The starting design was an 83-residue helical minibinder that rested its second helix against the B5 domain of the phenylalanine--tRNA ligase beta subunit from Prochlorococcus marinus.

Target sequence: KKSISVNLRMDKINSVLGKLSSSDSNFVNNNSTKLRYLNEDEIETLLSKLGLILTSNDSGWNVQVPPYRSSDLTREIDLIEEIARLIGYDNFDS

Starting design: MVEKIRRFVDDAIPRMAASIRKAKNPHEVSVVKLQLRIQIHKFMKYYPQVYAGLGPGEREELERLFRSGMRELDRLMRILDAM

The two are predicted to dock like this:
Amino acid sequence: KKSISVNLRMDKINSVLGKLSSSDSNFVNNNSTKLRYLNEDEIETLLSKLGLILTSNDSGWNVQVPPYRSSDLTREIDLIEEIARLIGYDNFDS
Amino acid sequence: MVEKIRRFVDDAIPRMAASIRKAKNPHEVSVVKLQLRIQIHKFMKYYPQVYAGLGPGEREELERLFRSGMRELDRLMRILDAM
Repeated sequence: KKSISVNLRMDKINSVLGKLSSSDSNFVNNNSTKLRYLNEDEIETLLSKLGLILTSNDSGWNVQVPPYRSSDLTREIDLIEEIARLIGYDNFDS
Repeated sequence: MVEKIRRFVDDAIPRMAASIRKAKNPHEVSVVKLQLRIQIHKFMKYYPQVYAGLGPGEREELERLFRSGMRELDRLMRILDAM
């Protein structure tokens, strides 16, 4: 298996997953019903925990996928799905 | 709470069906599949909570909404799997 690179765009993450709901105090203010998008720091933290190496670029990141995940994390949508799973599907607004 | 499920079945599911019709390539299909999985998960989790809070007379309508919603979600996923 070889390491691969996948480009990950911030605007694509936001368009696919939408906003976080106010029900998760870890991602939004507990006393607010305000919806918000994920931010860059949150995405970097989540994906780094998986052993992915993120290098910032104009649209988001170039993501280096280690050999042990390069068979299943081959596309931008695969990375977005991992983000959704780590956040928890319940935390996204409808 | 029943009304939230009704809006899901009447509004959200048809919007997902429209997204499926617009998907033209494998990437777009993958996006719609992820979005549909998220919605199915939330629906399956939320339904028992609403059901537990209702009396017997209200549950019959909710059960019909649930069956209709699950049938349609299953149909949409099968369409996506075939694309």

Along that helix, binder V31, L34 and I38 met a largely hydrophobic patch that included target V16, I80 and Y89. Binder R37 and K45 formed salt bridges with target E81 and D90, respectively. The structures and binding effects described here, however plausible, were computed and not measured. Each trial mutated the binder and was compared with the working design, the best variant up to that point.

The first trial changed R to K at position 37, where the arginine paired with target E81. The variant was expected to bind more strongly than the start and became the working design. Lysine made the same salt bridge, so the contacts did not explain the gain.

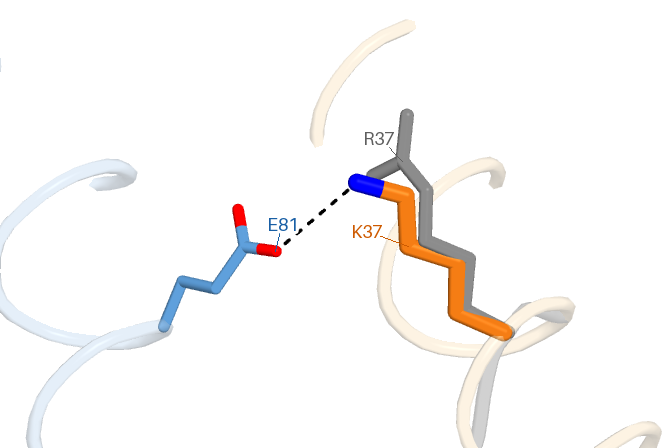
R to K at position 37 beside target E81, with the old side chain gray, the new one orange and target residues blue. Dashes in these pictures mark polar contacts in a single prediction; the description keeps to bonds found in a majority of the models.

Q to G at position 35 removed a side chain that hydrogen-bonded to the backbone of target V16. According to the structural model, binding fell sharply, and Q35 stayed. The variant could not be placed reliably on the target. Glycine cannot supply that side-chain bond, and its flexibility may also have loosened helix 2.

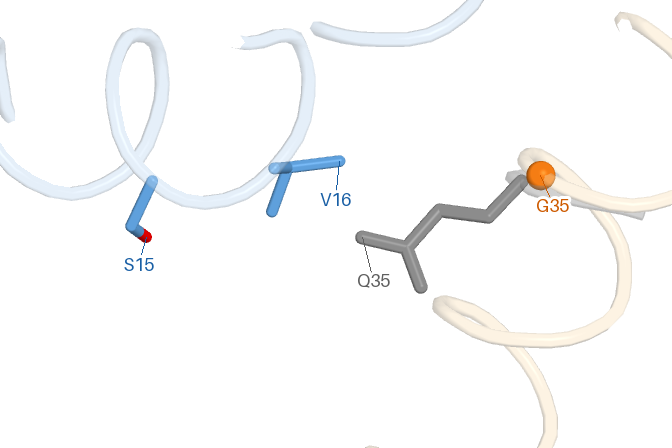
Q to G at position 35, with target S15 and V16.

S to D at position 30 replaced a serine that hydrogen-bonded to target R75 and touched target I77. The prediction was a probable wash, and S30 was retained. Aspartate formed a salt bridge with R75 and still touched I77, but the cost of partly desolvating the charges may have cancelled their attraction.

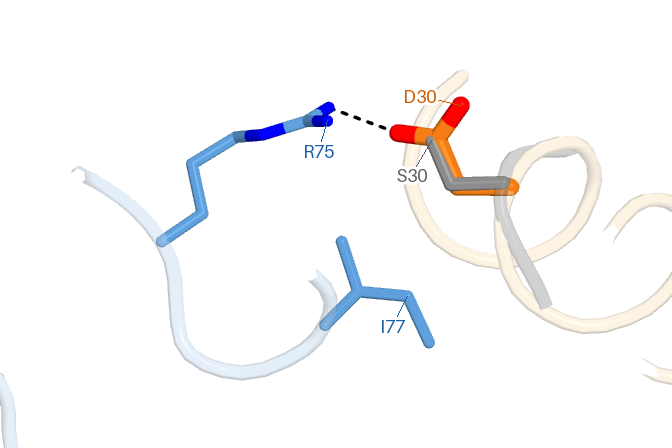
S to D at position 30, with target R75 and I77.

K to M at position 37 exchanged the partner of target E81 for a neutral side chain of similar length. Weaker binding was expected, so lysine remained. Methionine only grazed target E81 and Y89, suggesting that length could not substitute for positive charge.

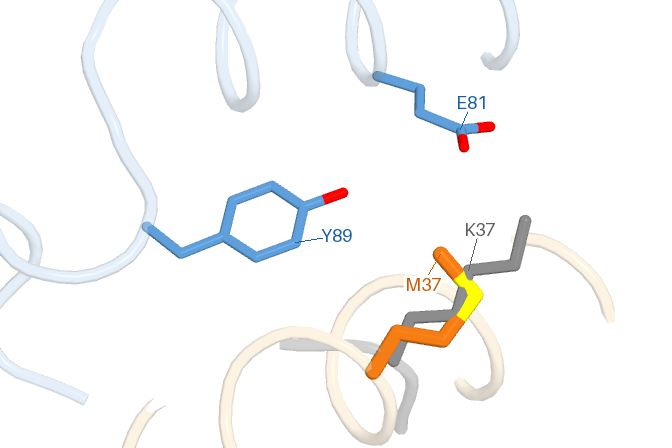
K to M at position 37, with target E81 and Y89.

L to I at position 34 altered a residue lying against target I80 and E81. In the model this greatly increased binding, and it was carried forward. Isoleucine contacted target V16, I77 and E81, and the pose shifted, bringing binder F8 against target F27, binder H27 against target I77 and binder K37 against target Y89. Branching closer to the backbone probably let the helix settle into a better fit.

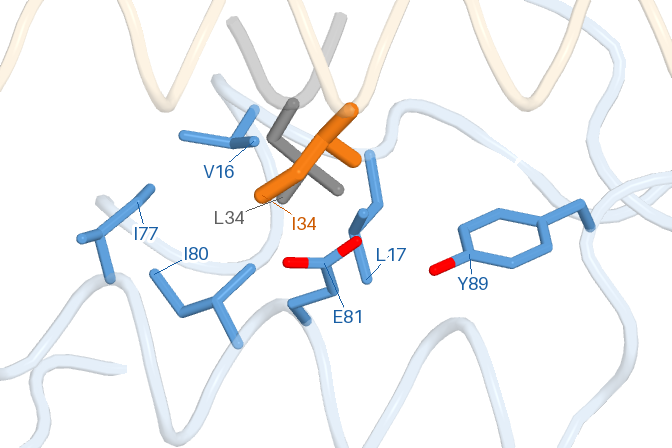
L to I at position 34, with target V16, L17, I77, I80, E81 and Y89.

K to Y at position 42 replaced a lysine that lay against target D90 and F92 and hydrogen-bonded to the target backbone at F92 and D93. The prediction was a probable impairment, and K42 stayed. Tyrosine touched only target S94, and binder K45 traded its salt bridge with D90 for a backbone hydrogen bond. A flexible amine likely suited this run of backbone carbonyls better than a rigid ring.

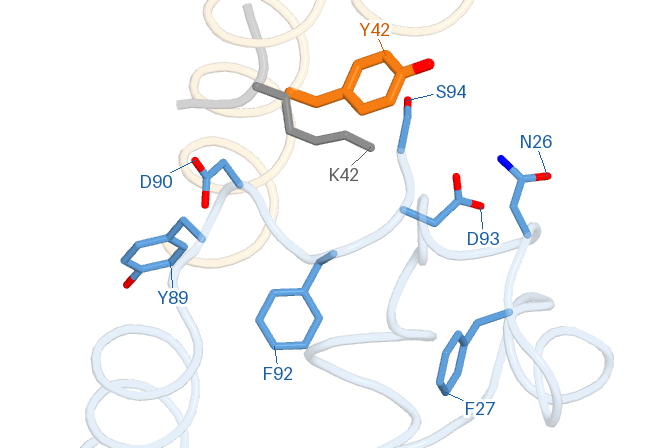
K to Y at position 42, with target residues including D90, F92, D93 and S94.

P to W at position 26 changed a residue early in helix 2 that had no consistent target contact. Binding was expected to be on par with the working design, which kept proline. Tryptophan reached target R75, but this peripheral contact apparently added little.

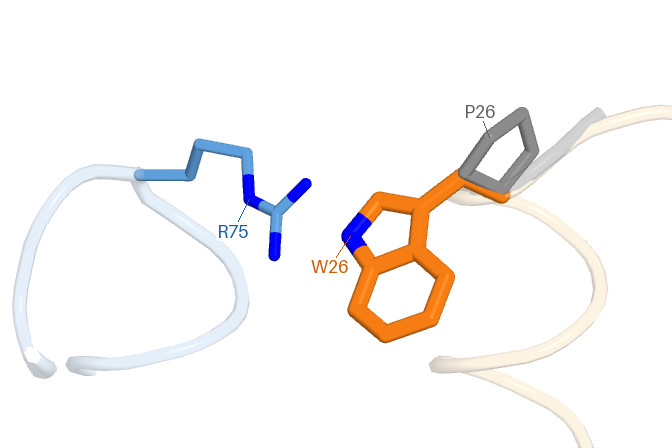
P to W at position 26, with target R75.

K to F at position 37 replaced the lysine that now both paired with target E81 and leaned on target Y89. The model indicated a large decrease in binding, and the mutation was dropped. Phenylalanine kept only the Y89 contact, while binder F8 and F43 lost target F27 and binder Y46 lost its backbone bond to target D24. As with methionine, the missing charge was a likely cause, perhaps compounded by the ring's bulk.

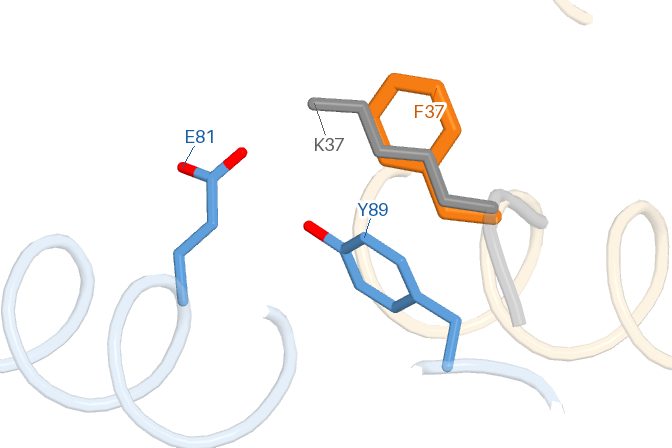
K to F at position 37, with target E81 and Y89.

The next trial combined I to V at position 38 with K to A at position 45. The isoleucine had nestled against target Y89 and F92, and the lysine had touched and paired with target D90. Severe impairment was predicted, and neither mutation was kept. Valine retained Y89 but lost F92, and alanine scarcely reached D90. Reduced hydrophobic contact and the missing salt bridge could both have contributed, in shares this trial could not separate.

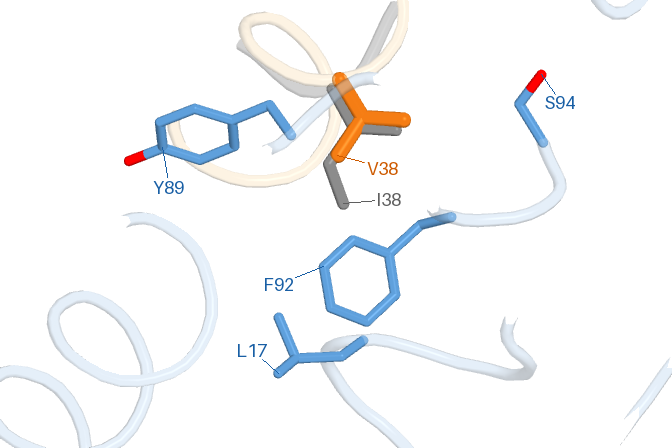
I to V at position 38, with target L17, Y89, F92 and S94.

K to R at position 4 changed a helix 1 residue that rested on target F27. The variant was expected to bind about as well as the working design, and K4 remained. Arginine found no lasting partner, binder F8 and F43 lost F27, and the salt bridge from binder K45 disappeared. The contacts did not explain why these losses cost so little.

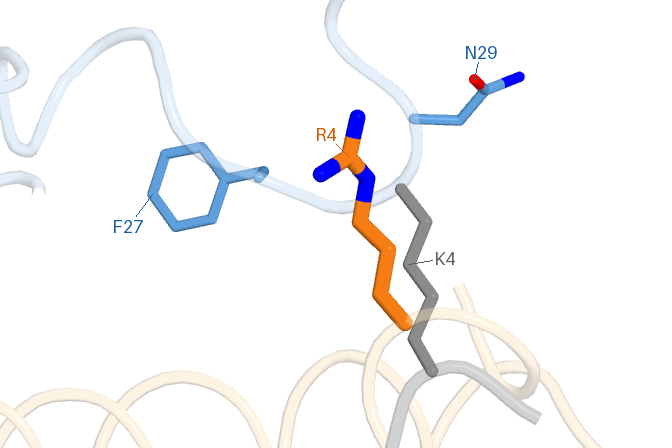
K to R at position 4, with target F27 and N29.

K to Q at position 45 neutralized the side chain that lay along target D90 and paired with it. According to the model, binding decreased, so lysine was kept. Glutamine only brushed D90, binder K42 rearranged its hydrogen bonds, and binder Y46 let go of target D24. This suggested that polarity alone was not enough opposite D90.

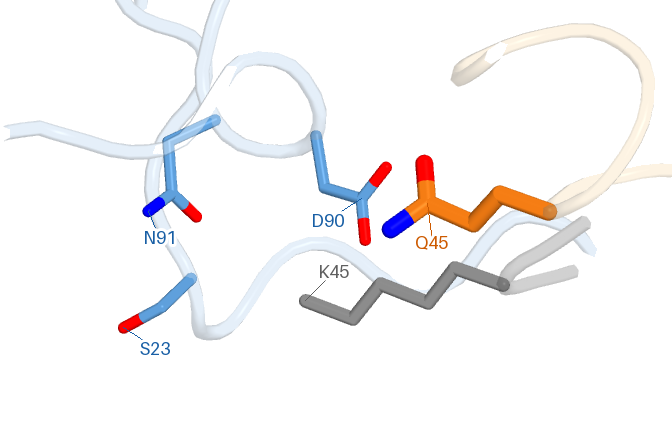
K to Q at position 45, with target S23, D90 and N91.

F to W at position 8 enlarged a helix 1 ring that touched target F27. The prediction was a probable improvement, and W8 entered the working design. Tryptophan contacted both N26 and F27 in the target loop. Its broader surface presumably outweighed the loss of the bond between binder K42 and the backbone of target D93.

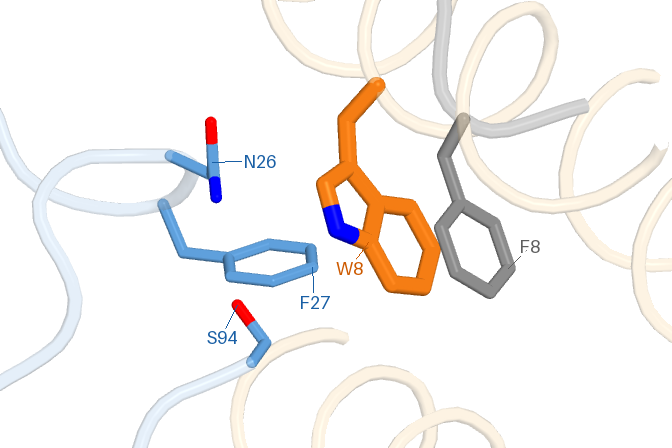
F to W at position 8, with target N26, F27 and S94.

I to E at position 38 put a carboxylate where isoleucine had met target Y89 and F92. Much weaker binding was expected, and I38 stayed. No dependable bound arrangement emerged. Burying a charge among hydrophobic side chains is costly, which was the likely reason.

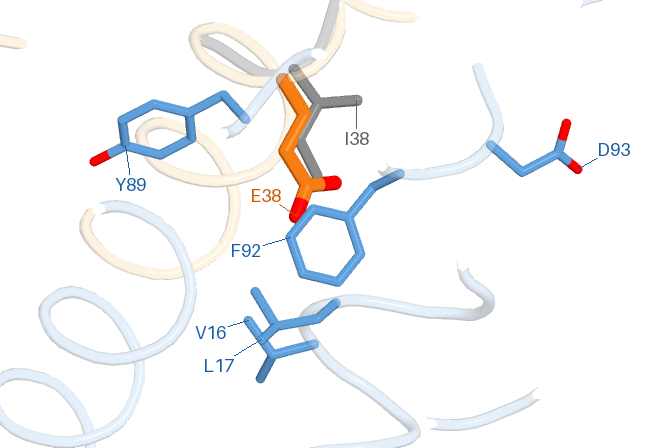
I to E at position 38, laid onto the earlier design's pose, with target V16, L17, Y89, F92 and D93.

Another trial paired I to L at position 5 with G to V at position 53. The isoleucine, in helix 1, touched target F27, while the glycine, in helix 2, had no regular partner. Modelled binding increased, and both mutations were carried forward. Leucine stayed on F27, valine reached target V28, and binder K4 moved its backbone hydrogen bond from V28 to F27. Fuller coverage of this hydrophobic loop was a plausible reason, though neither mutation could be credited alone.

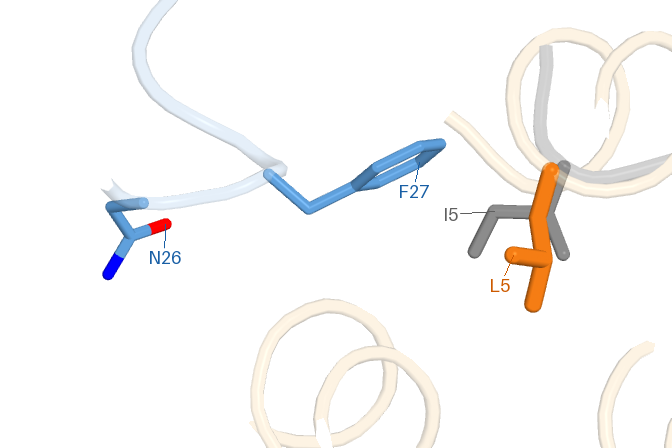
I to L at position 5, with target N26 and F27.

Y to V at position 46 replaced a helix 2 ring lying against target F27. The prediction was a probable loss of binding, and tyrosine was retained. Valine still touched F27, but binder K4 and K42 lost their backbone bonds to target F27 and D93, respectively, even as binder W8 gained target S94. The smaller side chain may have supported the target loop less well.

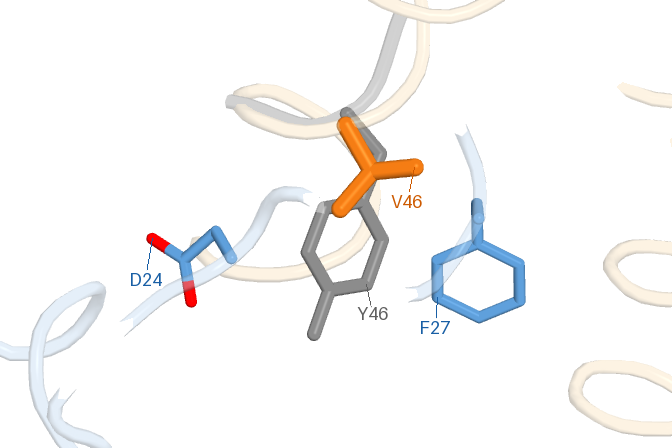
Y to V at position 46, with target D24 and F27.

Y to D at position 46 exchanged the same neighbor of target F27 for a short acid. This variant was expected to bind far more weakly and was set aside. Aspartate remained in contact with F27, but binder M1 lost target V28, binder I38 lost target Y89, and binder K4 lost its backbone bond. A charge beside the phenyl ring probably added to the penalty for reduced size.

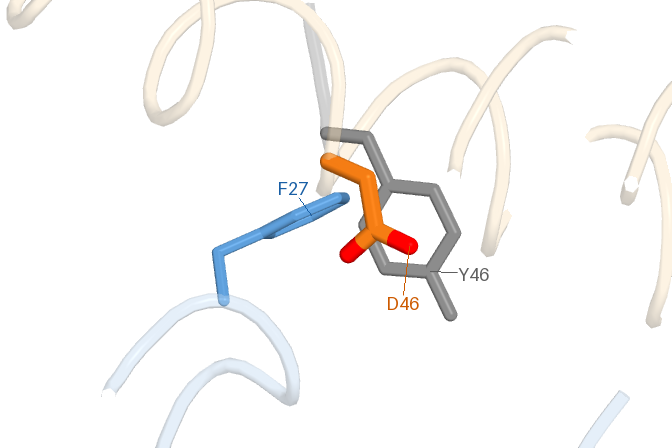
Y to D at position 46, with target F27.

L to V at position 5 shortened another side chain touching target F27. The structural model showed reduced binding, and L5 stayed. Valine still reached F27, while binder K42 lost its bond to the backbone of target S94. These contacts offered little explanation, though valine may have covered less of the ring or favored the helix less.

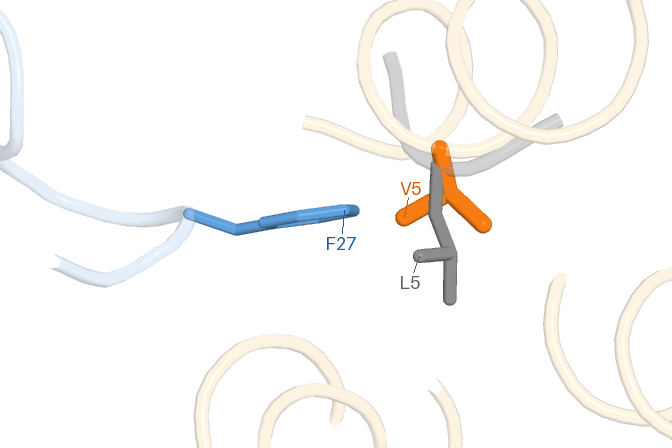
L to V at position 5, with target F27.

G to P at position 57 altered a helix 3 residue with no stable target contact. The prediction was essentially no change, and glycine remained. Proline did not engage the target either, which probably accounted for the tolerance.

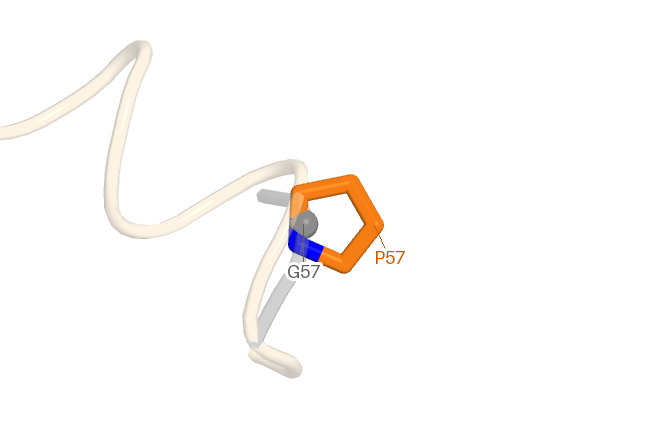
G to P at position 57, with no target residue close enough to be drawn.

The best design overall carried I to L at position 5, F to W at position 8, L to I at position 34, R to K at position 37 and G to V at position 53. It was predicted to bind far better than the start, with a confidently modelled interface.

Final design: MVEKLRRWVDDAIPRMAASIRKAKNPHEVSVVKIQLKIQIHKFMKYYPQVYAVLGPGEREELERLFRSGMRELDRLMRILDAM

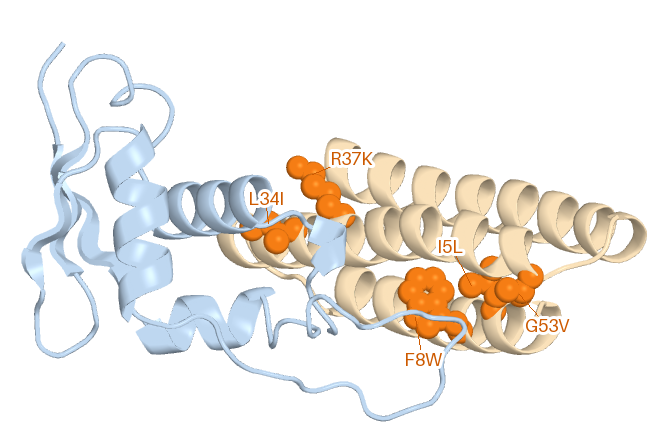
The final complex, with the target pale blue, the binder pale orange and side chains that differ from the start as orange spheres.

The predictions favored a hydrophobic center on helix 2, with binder I34 against target V16 and I77, and binder I38 against target L17, Y89 and F92. Around it they favored lysines at binder positions 37 and 45, facing target E81 and D90, and hydrogen-bond donors to the target backbone, supplied by binder Q35 and K42. They also favored enclosing target F27 and V28 with hydrophobic and aromatic side chains, here binder L5, W8, Y46 and V53, the last introduced only as part of a pair. The mutations tried at binder positions 4, 26, 30 and 57 made little difference. The choices to avoid in the binder, by these predictions, were acids at 38 or 46, neutral residues at 37 or 45, glycine at 35, tyrosine at 42 and smaller side chains at 5 or 46.